Designing a minibinder against the ribonuclease P protein

How does a small helical protein grip a surface where oily side chains lie among lysines and arginines? Covering nonpolar groups releases water, but covering a charge is costly unless it finds a partner. This is the problem posed by our target, the ribonuclease P protein component from Pseudomonadota.

Target sequence: MNGVPDTQPRSRFPRHKRLLTASDYQRVFQQPQKSGGRALTVLARPSGWELARLGLAIPRKQIRRAVERNRVKRLIRESFRRHQDLLRGLDVVVIGRSELAKKNTQGVFECLENHWRRVSDRCRGRGTC

Starting binder, 63 residues: SESDRERENLILMLEFLADLVEKNPELYALYQEAEKYKDKNPEKFKKALKILIKAIDKVMKEQ

Here is the predicted structure of the unmutated complex.
């Protein structure tokens, strides 16, 4: 199992699975597979872990209202959680942009799913080692 | 070019880190130092970014 949760797993990601160290972030940004659009940028890199890990940012310069930033963060985490099999073995970074806040929930999920698939395909073709 | 790609990735990383540190005044000050040199001095930008990353790791480890 793991060190932090001791009885009821899976109501949330364990912290060590959700949190990337600064070194993990640096590694992703050094040689990422990237998928960018007007709404968001997704970067990914194979990590050696079995489960996918997520780092995300919604810069205030892109989305000024905290309520909107919190909404899109929740949607990103939900989509990420739903696509663990697709993203397996990857460290993933998402950076949100202003266009993301303009999308309804369905539009956000469709946008994320396309980006997840693109970076996963590229990582499988390049980073299987 | 590869140099342009590296610069783009470092700027993306700084943008990512800004969100990560926005609620910690000490870390945000280090972010602002890196932002100051982003377009002015590549050497100082990289040094400031390294200091910021090191400080973030320290804070996250203490959590």

All structures and binding effects here come from computation, not measurement.

At the start, the binder's first helix lies across target Tyr25, Phe29, Ala57 and Ile95, while its third helix meets target Ala22 and Gln26. Each candidate is made from, and compared with, the best design so far, called the template. Changes always refer to the binder.

Q: Do Glu8Lys, Asn9His and Leu20Phe undermine what the template does well?

A: Yes, severely, in the prediction. No reliable bound arrangement emerges. In the template's first helix, Asn9 hydrogen-bonds to target Lys34 and the Phe29 backbone, and Leu20 rests against target Tyr25. Lys8 might repel target Lys34, but the three effects cannot be separated.

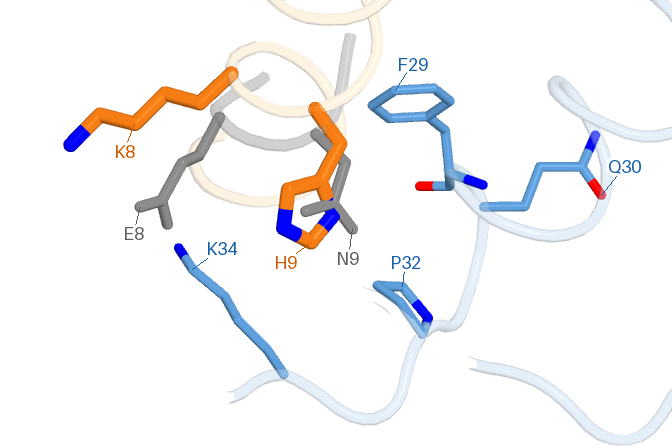
Asn9His and Glu8Lys near target Phe29, Pro32 and Lys34, with old side chains gray, new ones orange and target residues blue. Dashes in these pictures mark polar contacts in a single prediction; the text goes by what most predictions agree on, which may be fewer bonds.

Q: True or false: Met13Ala, Asp19Ser and Glu22Ala change binding very little.

A: False; predicted binding deteriorates. Ala13 keeps target Phe29 but no longer reaches Gln26. Ser19 still touches target Ala57, but lacks the aspartate's bonds to Lys73 and the Ile58 backbone. Loop position 22 only grazes target Arg60 either way. Shedding contacts with nothing in return probably explains the decline.

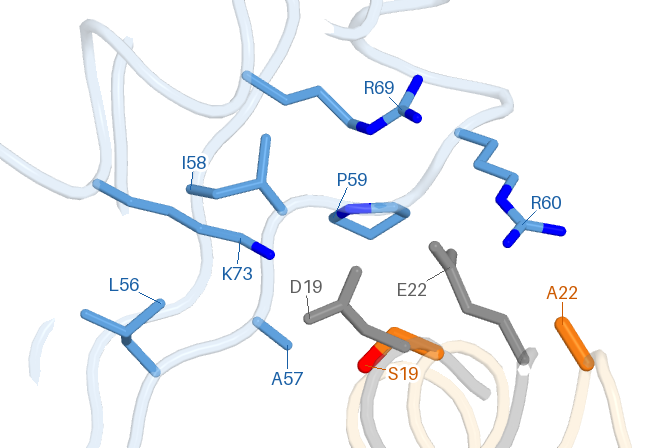
Asp19Ser and Glu22Ala near target Ala57, Ile58, Arg60 and Lys73.

Q: After Asn9Asp, Met13Val and Glu35Arg, does the binder hold on more or less avidly?

A: Apparently neither; modelled binding looks unchanged. The binder shifts, and Asp9 trades the asparagine's partners for target Thr41 and a salt bridge with Arg97, which binder Glu15 gives up. Val13 loses target Gln26, and Arg35, in the second helix, loses the bridge to target Lys61. Gains and losses may cancel, and the template stays.

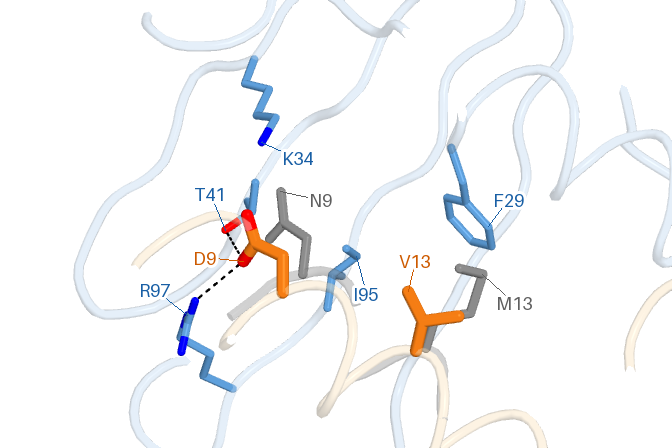
Asn9Asp and Met13Val near target Phe29, Thr41 and Arg97, with the old binder laid onto the new pose.

Q: Does Asp19Val sacrifice binding strength?

A: No, predicted strength improves greatly. This first-helix position gives up its bonds to target Lys73 and the Ile58 backbone, and valine nestles against target Ala57 and Pro59. Binder Asp57 also gains a hydrogen bond to the target Ser23 backbone. The aspartate's polar bonds probably did not repay the cost of stripping water from its charge. This candidate becomes the template.

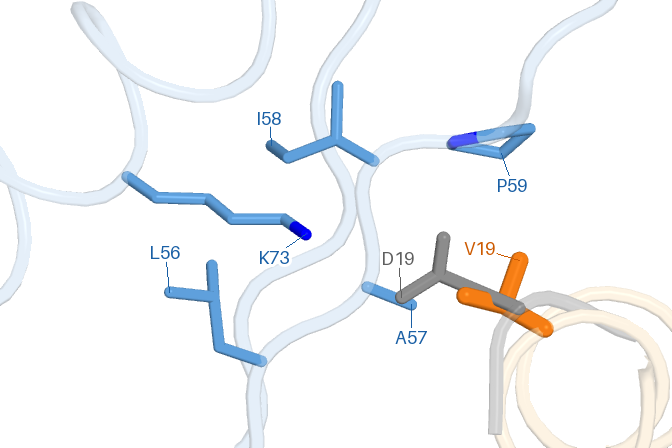
Asp19Val beside target Ala57, Ile58, Pro59 and Lys73.

Q: Is my colleague right that Met13Leu, Lys50Gln and Ile53Val make the binder bind more poorly?

A: No, it is predicted to bind more strongly. Leu13 adds target Tyr25 to the methionine's partners, Gln26 and Phe29. In the third helix, Gln50 hydrogen-bonds to target Gln26 where lysine had no lasting contact, and Val53 retains target Ala22 and Gln26. Either new contact could help. All three changes enter the template.

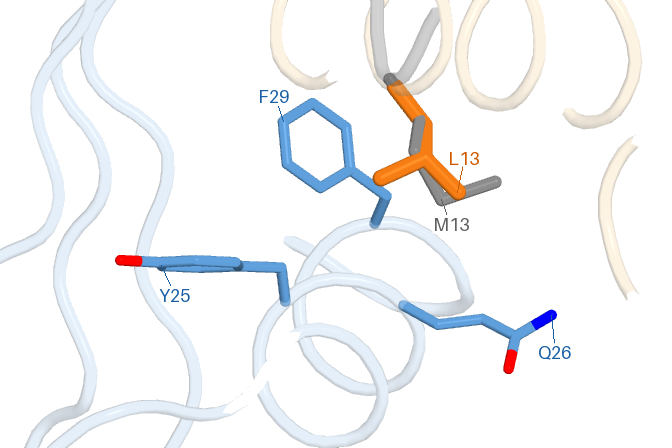
Met13Leu beside target Tyr25, Gln26 and Phe29.

Q: How do Phe16Ala, Leu20Met and Asp57Ala affect the thermodynamic favourability of binding?

A: By the calculation, it goes down. Phe16 spreads from target Tyr25 and Phe29 to the neighbouring strands, whereas Ala16 reaches only Phe29 and Ile95. Met20 keeps target Tyr25. Ala57, in the third helix, loses the aspartate's hydrogen bonds to target Ala22 and Ser23. This candidate alone cannot tell us which loss matters.

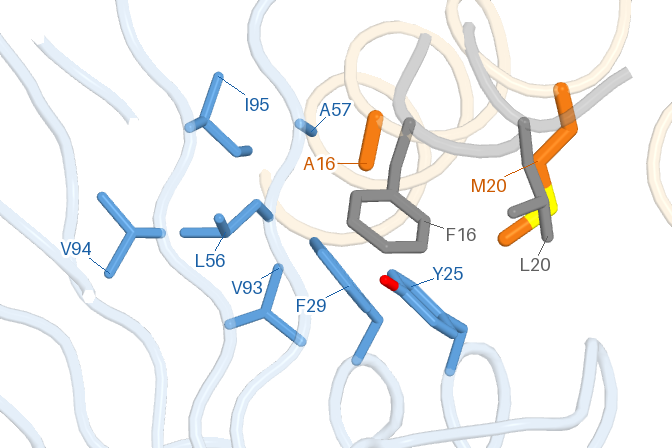
Phe16Ala and Leu20Met near target Tyr25, Phe29, Ala57 and Ile95.

Q: Do Asn9Tyr, Gln50Tyr and Asp57Leu undermine the template's grip?

A: Yes, the predicted damage is large, and no dependable complex forms. All three original residues hydrogen-bond to the target: Asn9 to Phe29 and Lys34, Gln50 to Gln26, and Asp57 to Ala22 and Ser23. The bulkier replacements probably cannot reproduce that geometry.

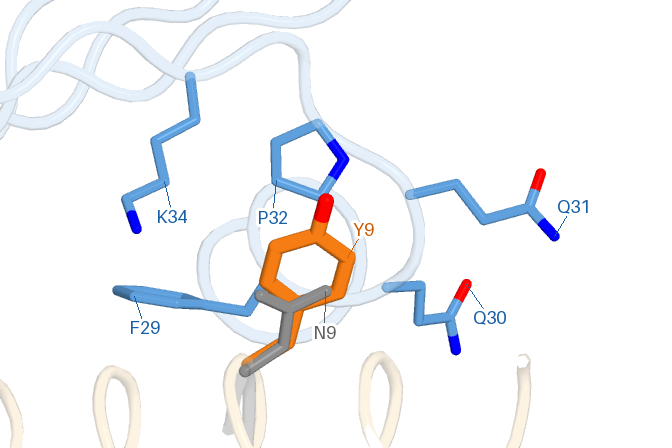
Asn9Tyr near target Phe29, Pro32 and Lys34.

Q: True or false: Arg5Pro, Leu12Phe and Asp57Met make little difference.

A: False; computed binding deteriorates sharply, leaving the binder's placement uncertain. Removing Arg5 takes a like charge away from target Lys34, but proline can disrupt the first helix. Phe12 may crowd the leucine's space among target Phe29, Leu43 and Ile95, and methionine cannot match Asp57's hydrogen bonds.

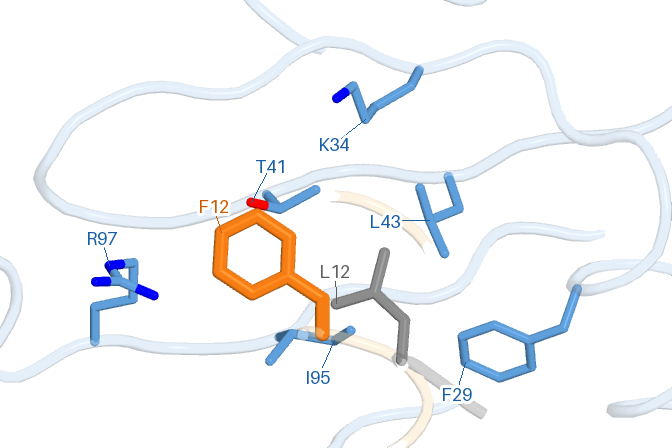
Leu12Phe among target Phe29, Leu43 and Ile95.

Q: With Val19Met, Leu20Trp and Val53His, is binding more or less avid?

A: Much less avid, the model suggests. His53 adds hydrogen bonds to target Ala22 and Gln26, but binder Gln50 loses its own. Met19 loses target Pro59, and Trp20 only skims target Tyr25. Larger side chains may be spoiling the fit despite the new bonds.

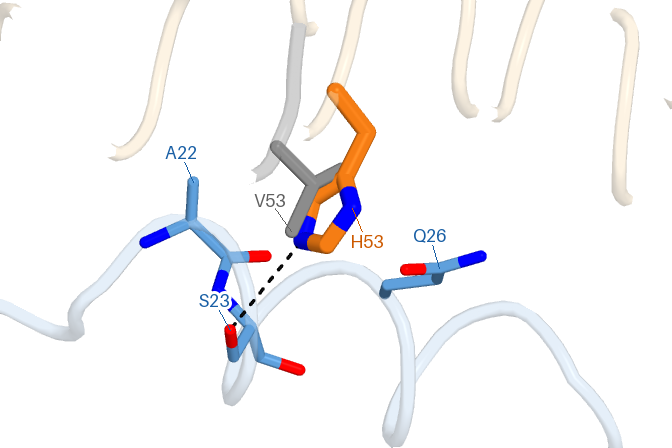
Val53His beside target Ala22, Ser23 and Gln26.

Q: Do Leu12Ile, Val19Ala and Ile56Arg sacrifice binding strength?

A: Yes, a great deal of predicted strength is lost. Ile12 drops target Ile95, although Ala19 keeps target Ala57 and Pro59 and adds Ile58. Arg56 leaves target Ala22 to hydrogen-bond with Tyr25, and binder Leu13 and Gln50 both lose target Gln26. The long, charged arginine may unsettle the third helix's seating.

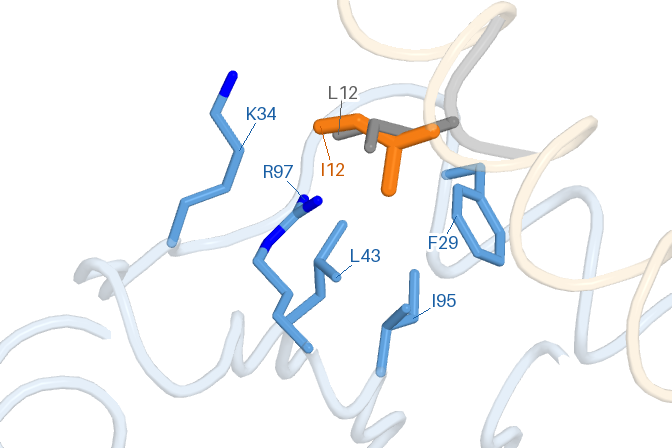
Leu12Ile near target Phe29, Leu43 and Ile95.

Q: My colleague expects poorer binding from Leu13Phe, Lys23Pro and Asp57Leu. Do you agree?

A: Yes, the prediction is far poorer. Phe13 meets the same target residues as leucine, and Pro23 loses only a glancing loop contact with target Arg60. Leu57 still touches target Ala22 but makes no hydrogen bonds. That is the clearest loss, though ring bulk or loop strain could contribute.

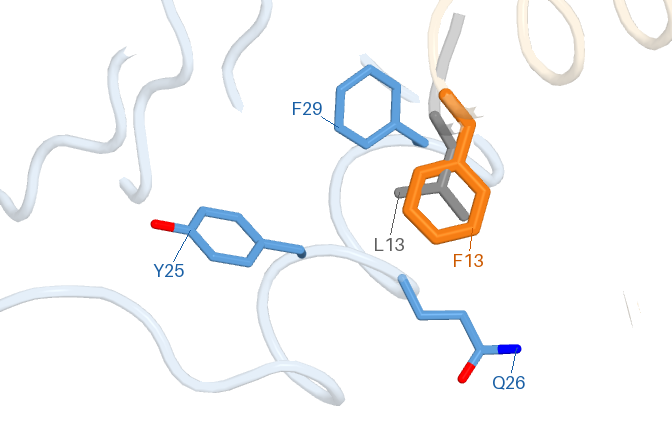
Leu13Phe beside target Tyr25, Gln26 and Phe29.

Q: What do Asn9Asp, Glu15Arg and Val53Ile do to the favourability of binding?

A: It falls steeply in the calculation. Asp9 forms a salt bridge with target Lys34 but loses Phe29 and Pro32. Arg15 forfeits the glutamate's bridge to target Arg97. Ile53 keeps the valine's partners, while binder Gln50 loses its hydrogen bond. Since Asp9 was tolerated in an earlier combination, the added positive charge at 15 is a reasonable suspect.

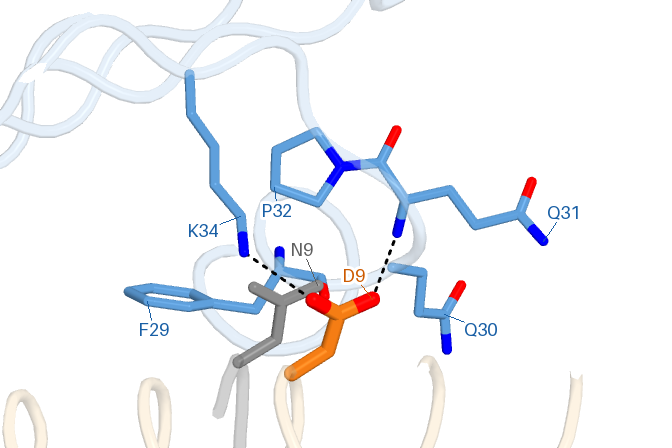
Asn9Asp near target Phe29, Pro32 and Lys34.

Q: Do Phe16Ala, Leu20Met and Tyr31His undermine what the template does well?

A: No, they are predicted to build on it. Ala16 retains only target Ile95, but Met20 now spans target Thr21, Ala22 and Tyr25. Binder Leu17 reaches target Ala22, and Val19 reaches Ile58. Removing the ring may let the first helix settle closer. Position 31, in the second helix, has no lasting target contact either way.

The same changes at 16 and 20 fared worse alongside Asp57Ala, which points to the value of Asp57, although His31 could act indirectly. This candidate becomes the template.

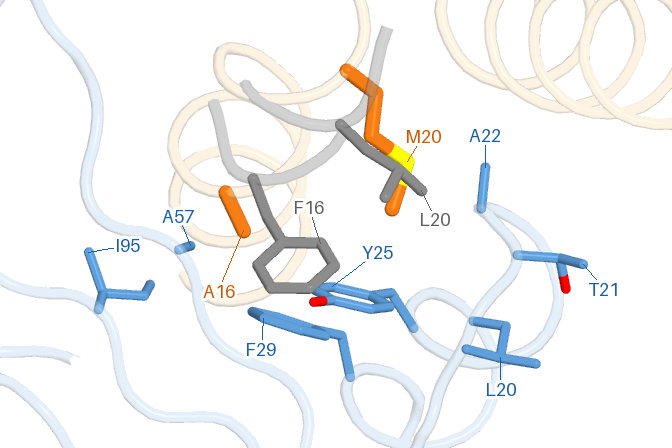
Phe16Ala and Leu20Met near target Thr21, Ala22, Tyr25 and Ile95.

Q: True or false: Leu13Lys, Val53Ile and Ile56Leu leave binding much as it is.

A: False; modelled binding is far weaker. Lys13 keeps target Phe29 but loses Tyr25 and Gln26. Ile53 loses target Ala22 and only brushes Gln26, while Leu56 keeps Ala22. Placing a charge on this aromatic patch is probably costly.

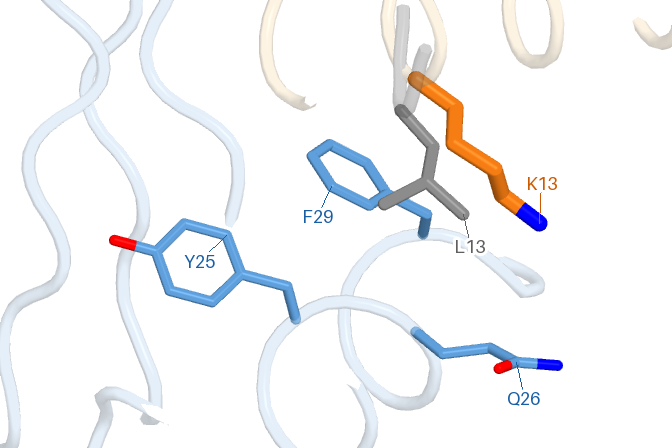
Leu13Lys beside target Tyr25, Gln26 and Phe29.

Q: After Asp57Ser, does the binder hold on more or less avidly?

A: Less avidly, the prediction says. Aspartate hydrogen-bonds to the backbone of target Ala22 and Ser23 and to the Ser23 side chain, whereas serine hardly reaches them. Binder Gln50 and Met60 lose contacts too. These target residues begin a helix, where exposed backbone NH groups welcome a carboxylate, so Asp57 probably acts as a cap.

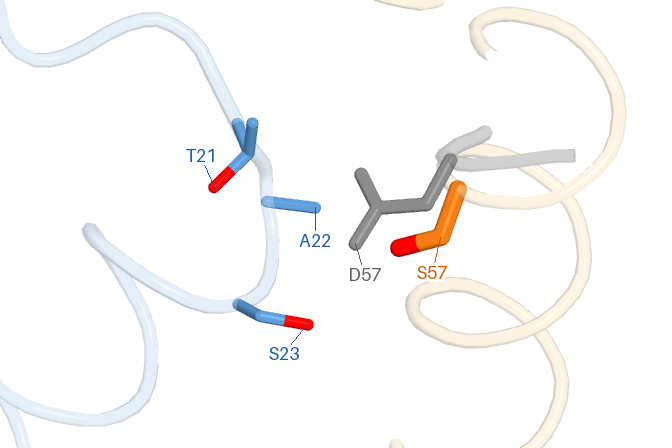
Asp57Ser near target Thr21, Ala22 and Ser23.

Q: Does Lys23Gly sacrifice binding strength?

A: No, predicted strength is preserved. Glycine removes a positive charge near target Arg60, and binder Ala18 gains contact with target Pro59, without clear benefit. Water may already screen the repulsion at this loop. The template keeps Lys23.

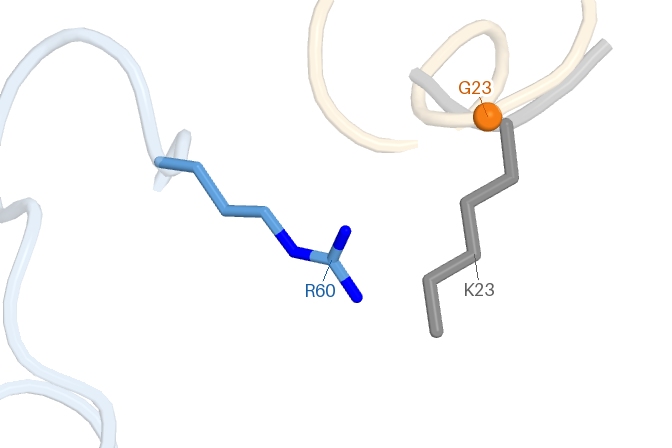
Lys23Gly near target Arg60.

Q: Is my colleague correct that Leu17Glu, Ile56Met and Asp57Glu weaken binding?

A: Yes, drastically in the model, which finds no trustworthy docking. All three original residues touch target Ala22. Glu17 would bring charge into a nonpolar contact, Met56 alters its shape, and Glu57 may be too long to cap the target helix.

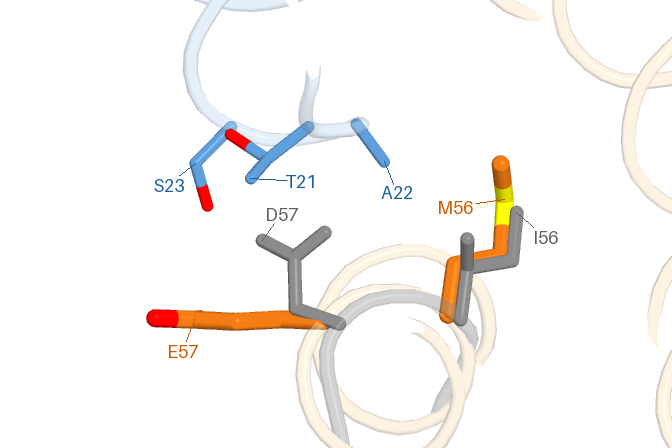
Asp57Glu and Ile56Met near target Thr21, Ala22 and Ser23, with the variant laid onto the earlier design's pose.

Q: How does Val19Leu affect the favourability of binding?

A: Computed favourability goes down. Valine touches target Ala57, Ile58 and Pro59, but leucine keeps only Ala57. Both are nonpolar, so shape is the likely cause: this spot seems to suit a short side chain that branches near the backbone.

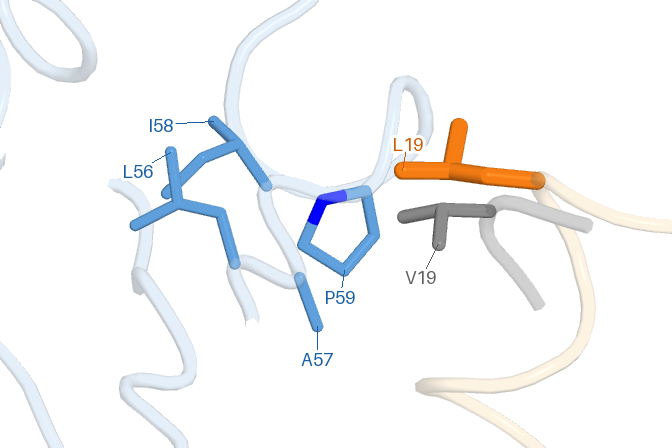
Val19Leu beside target Ala57, Ile58 and Pro59.

Q: Do Ala16Ile, Asp57Pro and Met60Val undermine the template?

A: Yes, heavily, by prediction. Ile16 adds target Tyr25, Phe29 and Ala57, but the binder shifts. Pro57 loses the helix cap, and both Val60 and binder Met20 lose target Thr21. Proline may also distort the third helix. Extra contacts at 16 do not compensate.

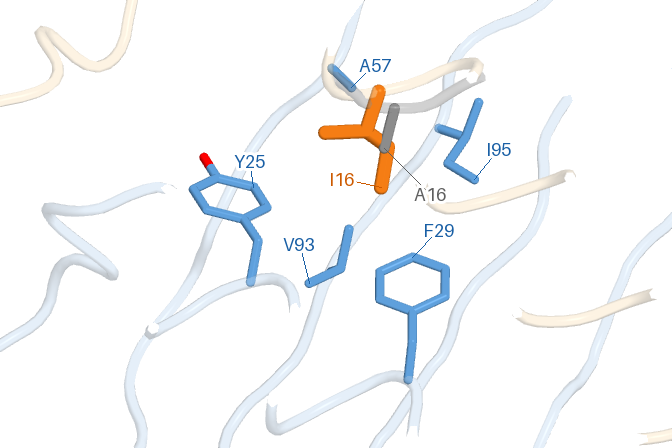
Ala16Ile among target Tyr25, Phe29, Ala57 and Ile95.

The best design carries Met13Leu, Phe16Ala, Asp19Val, Leu20Met, Tyr31His, Lys50Gln and Ile53Val. It is predicted to bind far better than the start, with a confidently modelled interface.

Final sequence: SESDRERENLILLLEALAVMVEKNPELYALHQEAEKYKDKNPEKFKKALQILVKAIDKVMKEQ

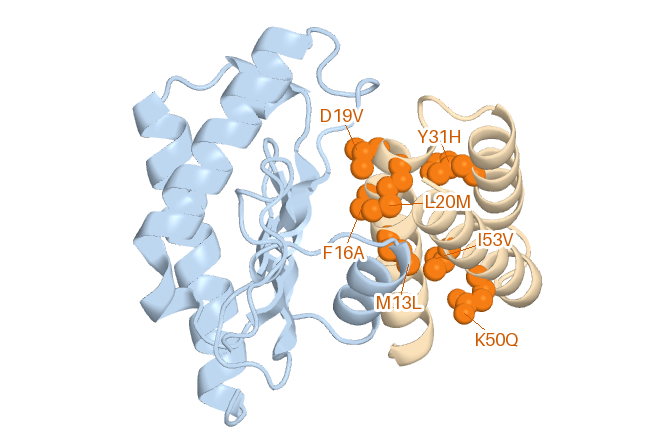
The final complex, with the target pale blue, the binder pale orange and side chains that differ from the start as orange spheres.

What does this target want? The predictions favor a closely fitted nonpolar face on the binder's first helix: Leu12 and Leu13 against target Phe29, small Ala16 paired with flexible Met20 near target Ile95 and Tyr25, and compact Val19 against target Ala57 to Pro59. Binder Leu17, Val53 and Ile56 surround target Ala22.

They also favor well-placed polar partners, above all binder Asp57 at target Ala22 and Ser23, supported by Asn9 at target Lys34, Glu15 at target Arg97 and Gln50 at target Gln26. The evidence is firmest for Val19 and Asp57, whose positions were changed singly.

The predictions argue against replacing Asp57 or putting aspartate or a longer side chain at 19. More tentatively, they disfavor charges on the nonpolar face, a positive charge at 15, added bulky rings and prolines within helices.